# Mutating a helical minibinder against an aldehyde-activating protein

The surface covered by the binder, on an aldehyde-activating protein from Alphaproteobacteria, ran from a short helical turn and a neighbouring loop, across a largely hydrophobic set of strands, to a stretch rich in proline and phenylalanine. All structures and changes in binding described here were computed, and none was measured.

Target sequence: MGAAETSTGRCLCGAVQFELSAPPVMTLACHCTGCRRLTGSAYSVTGVYAKSAFAVTEGETVIGALHGEVRHHYCDRCKSWLFTQPPGAEVVNVRTTMLDDPPAAPPFVEIYTSRAFAWALIGAPHSYEEFPSPEAFPQLAAEFGARGD

Starting binder, 68 residues: DKEEERESRMATKRLKKMLKNIRIVRKRYNESKEKGDDEELTEELKELLEVMIEEYTKLQFYVLFKFQ

This is the structural model for those sequences.
Amino acid sequence: MGAAETSTGRCLCGAVQFELSAPPVMTLACHCTGCRRLTGSAYSVTGVYAKSAFAVTEGETVIGALHGEVRHHYCDRCKSWLFTQPPGAEVVNVRTTMLDDPPAAPPFVEIYTSRAFAWALIGAPHSYEEFPSPEAFPQLAAEFGARGD
Amino acid sequence: DKEEERESRMATKRLKKMLKNIRIVRKRYNESKEKGDDEELTEELKELLEVMIEEYTKLQFYVLFKFQ
């Protein structure tokens, strides 16, 4: 009975809307300079979701920001940065700040803290100067899922 | 910069290839399981699939975190 857990989100102007039919598999804050410039904030806030749980339900996005093959999706009208979908991935990075009812819990992982403003560190349970090693990712996801956040 | 862009292209190309191979092995596993006449092959395909998915998952999250 997963249908009762649908979440909705939208860009600032409402022209692009999307749905999430499952909880995130990971949450993170990223302090990299790219994220700071893209958001105009100290860090970005992201939920990682199964691609199969994500759908754009209204409007169309455009690809913005030059980041190699990584697909950053925006509303072309209001320029809200909504989600990121790398080619070949079965997950999508969603800006949870765009959800109508965003998660109450703070991000589980904090990355690129080496670029952080000291005053903006959030004290996530897992903190990395850049990002976790590939070997750590399955354990982080399992720990996050066990928490039920 | 140009080095990060090159790394991104190589990683996403590998990610797509790994996913394609996983789909092939998953199809073979499902077919062997439904046929039911070779339990040893079915178990070997399951074990291979599990390893392939683990490696794909590591690369997938690496790409998600590194190329924000």

The binder's first helix lay along target residues H67–E69 and the P87–E90 loop. Its second helix set Q60 and L64 against the strand bearing target V91, and brought F61, Y62 and F65 to the patch around target F131 and F137. Each mutant was made from, and compared with, the best design so far, called the parent.

1. L15A/Y62F was a far poorer predicted binder than the starting design, which remained the parent. Binder L15 had rested on target G88 and A89, and Y62 on target F131 and P134. The mutant could not be placed reliably. Alanine may have left the loop uncovered, but the missing tyrosine hydroxyl could also have mattered.

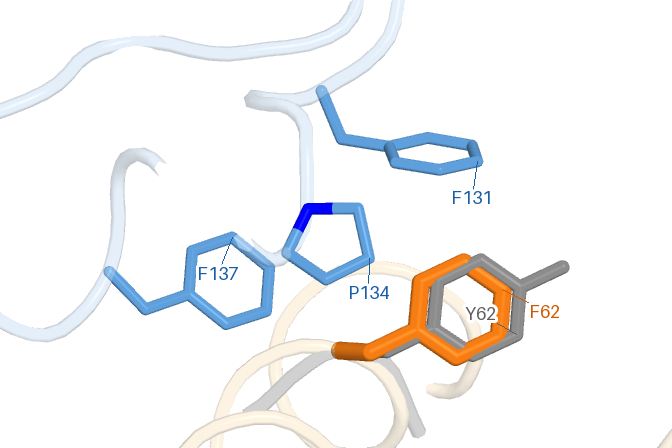
Y62F near target F131, P134 and F137, with the old side chain gray, the new one orange and target residues blue. Dashes in these pictures mark polar contacts in a single prediction; a bond that most other predictions lack is treated as absent in the text.

2. S8V/T12V left predicted affinity about level and was not kept. Binder position 8 exchanged a hydrogen bond to the backbone of target E69 for contact with target H67. V12, nearly the same shape as threonine, still met target E69 and P87. Added nonpolar contact may have offset the lost hydrogen bonds, which included one from the backbone of binder F67.

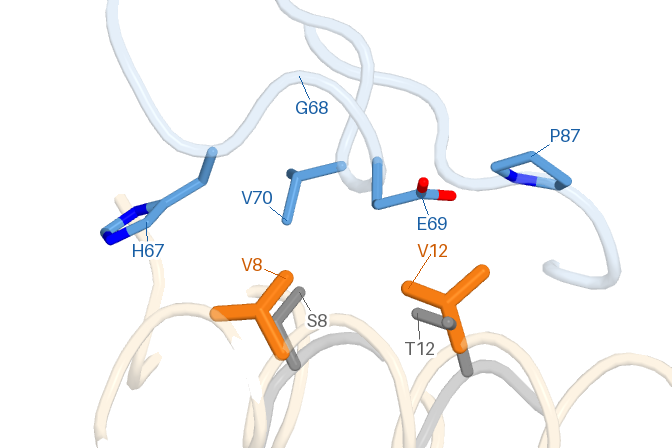
S8V and T12V beside target H67, E69, V70 and P87.

3. S8T/L64M came out ahead in the prediction and became the parent. M64 kept leucine's contacts with target P86, V91 and N93, traded V48 for V92, and added a hydrogen bond from its backbone to N93. T8 lost the serine's hydrogen bond and leaned on target H67 and V70. Flexible methionine plausibly fitted the strand better than branched leucine, though either mutation could have contributed.

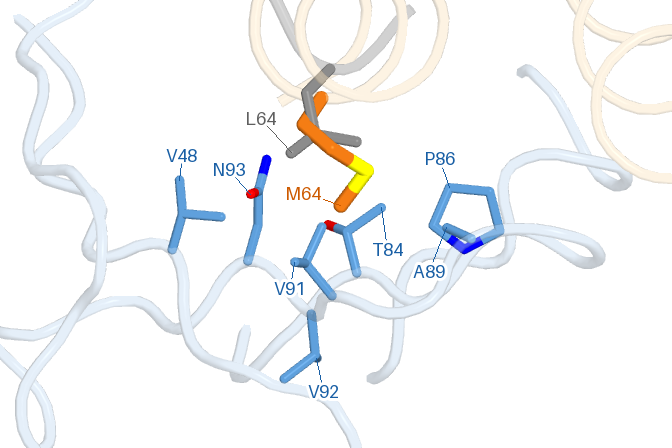
L64M among target V48, P86, V91, V92 and N93.

4. F61M/K66L/Q68D was strongly disfavored by the calculation. In the parent, F61 touched target F137 and A141, and K66 touched target F131. Binder Q68 had by now settled against target C30, C35 and W81, hydrogen bonding to S44 and T46 and, through its backbone, to T84 and N93. A shorter, charged aspartate might suit that site poorly, but there was no dependable mutant structure to check.

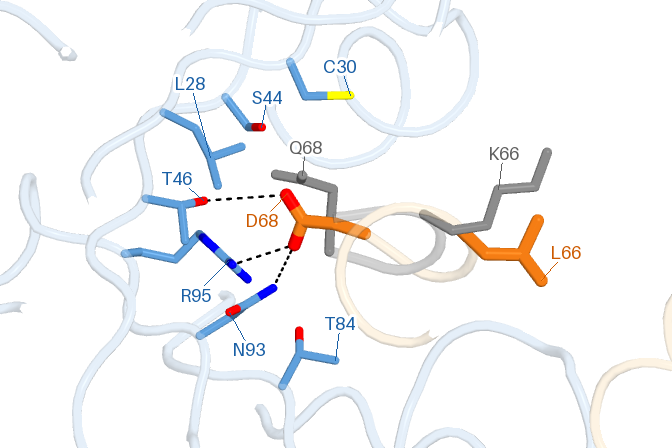
Q68D and K66L with target C30, S44, T46, N93 and R95.

5. E4L/L15I/M64A had much lower predicted affinity. A64 retained the backbone hydrogen bond to target N93 but none of methionine's packing. L4 lost the glutamate's hydrogen bond to target H67, whereas I15 still reached target G88. Binder Y56 also let go of the target loop's backbone. The space left by alanine was a likely cause, although it was only one of several losses.

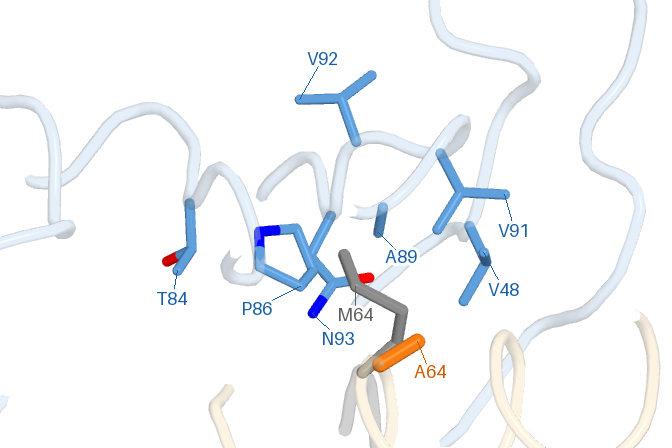
M64A facing target P86, V91, V92 and N93.

6. K16E/F67E came out behind in the prediction. E16 met target P87 and G88 just as lysine had. Binder F67 had covered target V70, but its replacement only grazed target H67. Glutamate makes a poor partner for valine, and extra negative charge may also have been unwelcome on a surface carrying target E69 and E90.

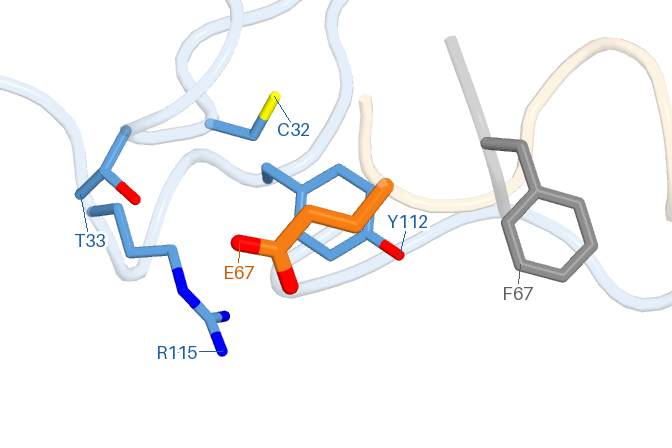
F67E, with the old binder laid onto the new pose, and target C32, T33, Y112 and R115.

7. K16M/E54Y was a better predicted binder and replaced the parent. M16 preserved the contacts with target P87 and G88 using an uncharged side chain. Binder E54 had made no lasting contact, whereas Y54 reached target P138, and binder L19 picked up target G88. Aromatic rings sit well against proline, so the tyrosine probably extended the interface, but its share could not be separated from methionine's.

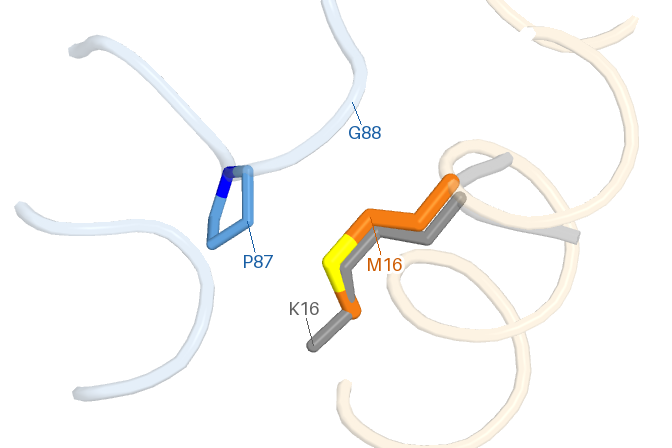
K16M next to target P87 and G88.

8. E3K/T8A/T12V raised predicted affinity, and this mutant became the parent. V12 contacted target E69 and V70 as well as P87, the threonine's partner. A8 kept target H67 but gave up V70, and position 3 stayed off the interface. Binder K66 gained a hydrogen bond to target Y112. Since T12V had brought no net gain alongside S8V, any benefit may have depended on a small neighbour at 8 or on the other changes.

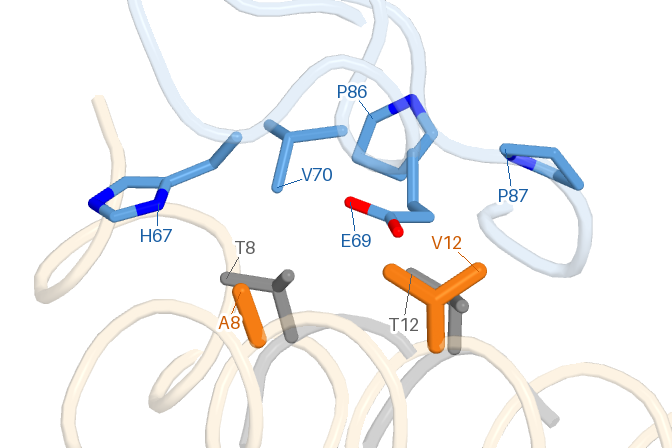
T12V and T8A with target H67, E69, V70 and P87.

9. M10R/E34A/F67Y was predicted to be tolerated, with no clear gain, so the parent stood. Binder positions 10 and 34 did not engage the target before or after. Y67 reproduced phenylalanine's contacts with target H67 and V70 and its backbone hydrogen bond to target H72, suggesting that the site accepted either aromatic ring.

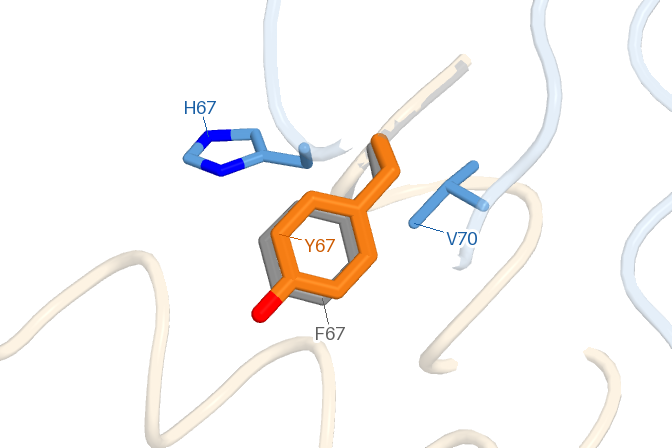
F67Y beside target H67 and V70.

10. A8L/Q60G was predicted to be severely damaging. Binder A8 had sat against target H67, while Q60 had hydrogen bonded to the backbone of target E90 and V91. No trustworthy arrangement emerged for the mutant. Glycine cannot make those side-chain bonds and tends to destabilize helices, and leucine may have crowded the histidine; either could explain the result.

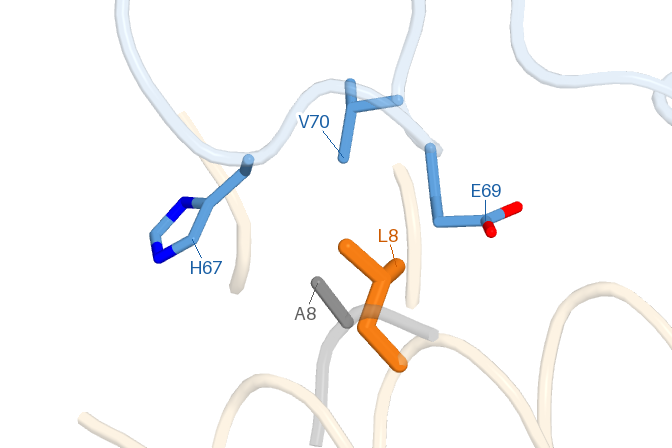
A8L near target H67, E69 and V70.

11. E5N/F61H/F67I fell far behind in the prediction. Binder F61 had lain among target M26, F137 and A141. H61 kept F137 but shifted toward target P132–P134, hydrogen bonding to the P132 backbone. I67 retained its packing but lost the bond to target H72, and N5 bonded to the side chain of target H67 but no longer to its backbone. The new polar contact apparently did not repay these losses.

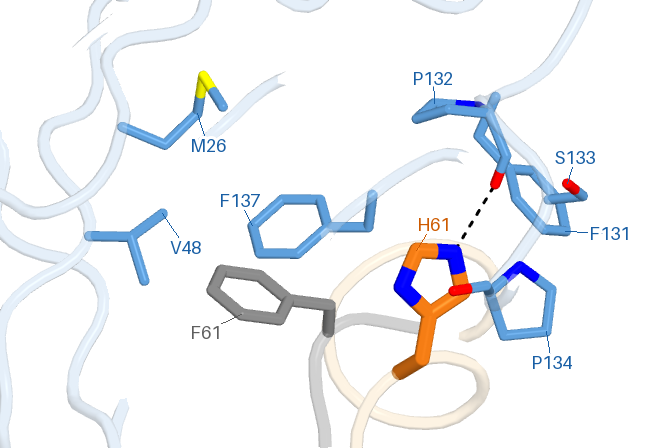
F61H among target M26, P132, S133, P134 and F137.

12. E4Q/L15K/Y54F lowered predicted affinity sharply. The parent's residues had touched target H67, the G88–A89 pair and P138, respectively, and the mutant's position on the target was too uncertain to interpret. The changes at 4 and 54 were chemically mild, making a charged lysine against the small nonpolar loop residues the likeliest, though unproven, cause.

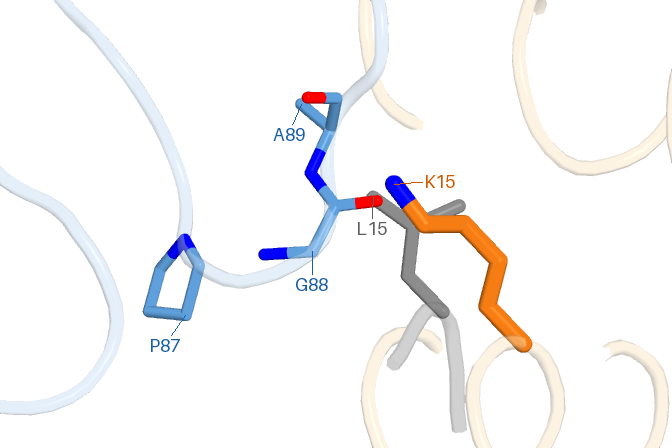
L15K by target P87, G88 and A89.

13. E4R/L19T was disfavored by the calculation. R4 still contacted target H67. T19 replaced leucine's packing against target G88 and E90 with a hydrogen bond to the G88 backbone, and the salt bridge from binder R23 to target E90 disappeared. The leucine may have helped both to cover the loop and to support that ion pair.

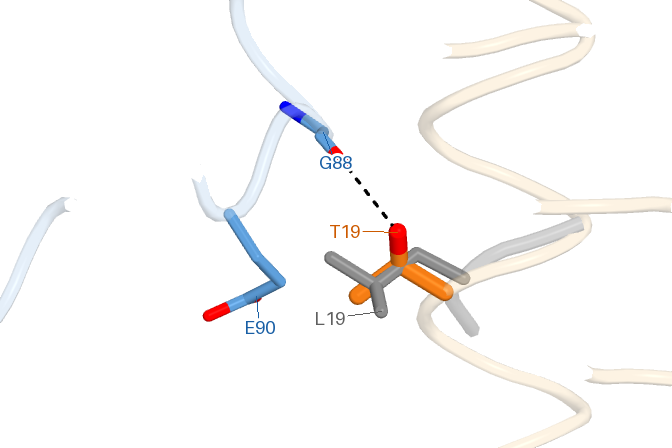
L19T with target G88 and E90.

14. A8V/F65L gave a poorer predicted binder. Binder F65 had spanned target M26, L28, V109, I111, F131 and F137, but L65 reached only L28, P132 and F137. Leucine probably underfilled this hydrophobic pocket. V8 still met target H67, although binder V12 lost target V70, so the first helix may have contributed too.

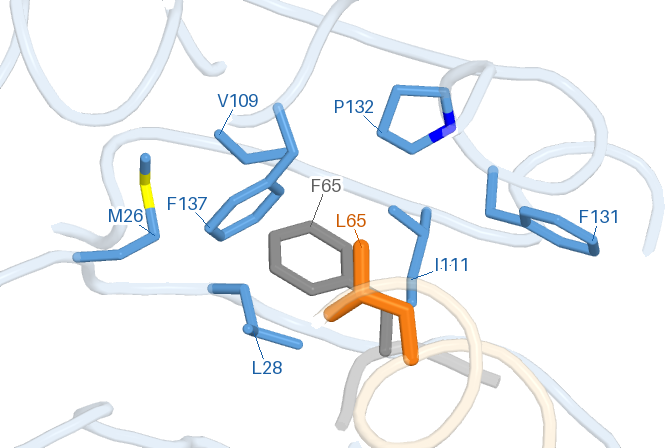
F65L among target M26, L28, V109, I111, F131 and F137.

15. V12A/L15D was heavily disfavored in the prediction. Binder V12 had bridged target E69, V70 and P87, and L15 had covered target G88 and A89. The mutant yielded no credible complex. Both mutations removed nonpolar surface, and aspartate would presumably be costly to strip of water against a loop offering no positive charge.

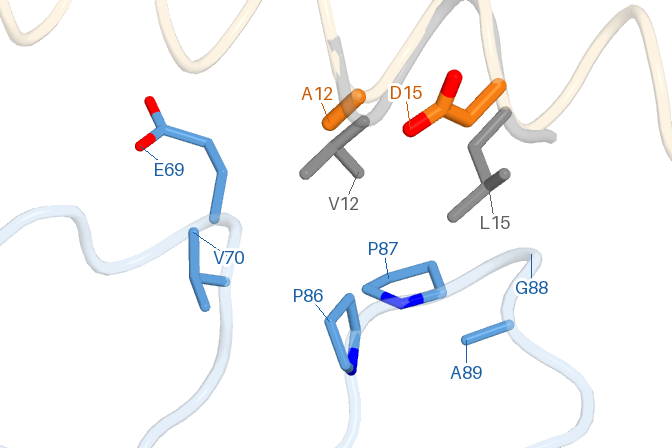
V12A and L15D, with the mutant laid onto the parent's pose, beside target E69, V70 and P86–A89.

16. E5N/Y56D/Q68E had far lower predicted affinity. E68 kept hydrogen bonds to target S44 and T46 and formed a salt bridge with target R95, but lost the glutamine's backbone hydrogen bonds and its contact with target W81. D56 no longer reached the backbone of target G88 and E90, and N5 only brushed target H67 and E69. Binder R23 also lost target E90. The new ion pair seemingly counted for less than these combined losses.

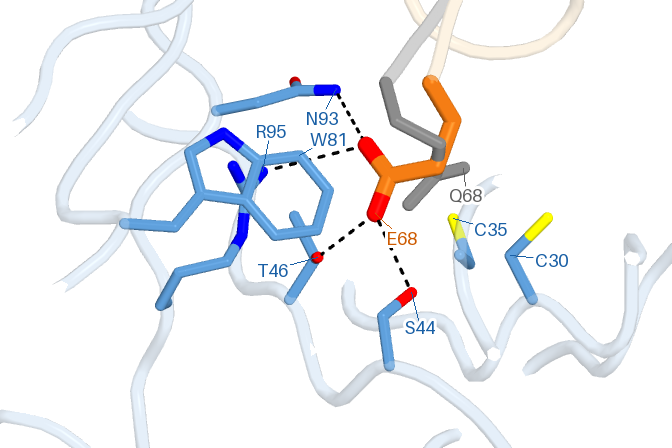
Q68E among target C30, S44, T46, W81, N93 and R95.

The best design overall was mutant 8, a far better predicted binder than the start, with a confidently modelled interface. It accumulated the changes from mutants 3, 7 and 8, amounting to E3K/S8A/T12V/K16M/E54Y/L64M.

Final sequence: DKKEEREARMAVKRLMKMLKNIRIVRKRYNESKEKGDDEELTEELKELLEVMIYEYTKLQFYVMFKFQ

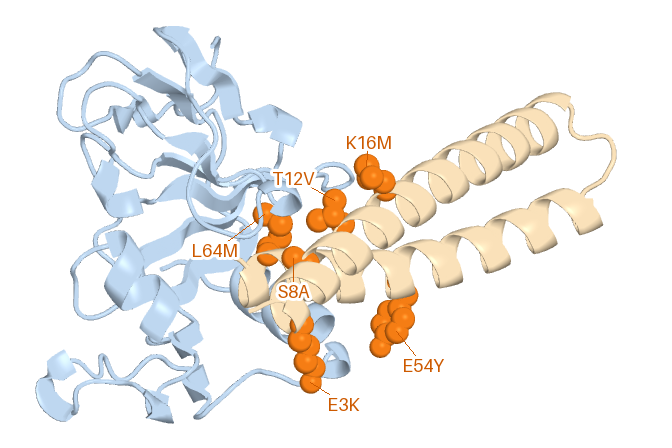
The whole final complex, with the target pale blue, the binder pale orange and side chains that differ from the start as orange spheres.

Because mutations always came in groups, the preferences at single positions were inferences. On the binder's second helix, the predictions favored large nonpolar side chains: methionine at 64 against the target's V91–N93 strand, phenylalanines at 61 and 65 around target M26 and F137, tyrosine at 54 over target P138, and phenylalanine or tyrosine at 67. Binder Y56 and Q60 supplied hydrogen bonds to the target backbone, and Q68 reached target S44 and T46. On the first helix, they favored a small alanine at 8, a nonpolar face of V12, L15, M16 and L19 along the target's P87–E90 loop, and R23 paired with target E90.

The changes to avoid, by the same predictions, were shrinking the large hydrophobic side chains, placing charge at binder positions 15, 67 or 68, and removing the hydrogen bonds made by 56 and 60. A new hydrogen bond or salt bridge did not rescue mutants that gave up established packing and several other contacts.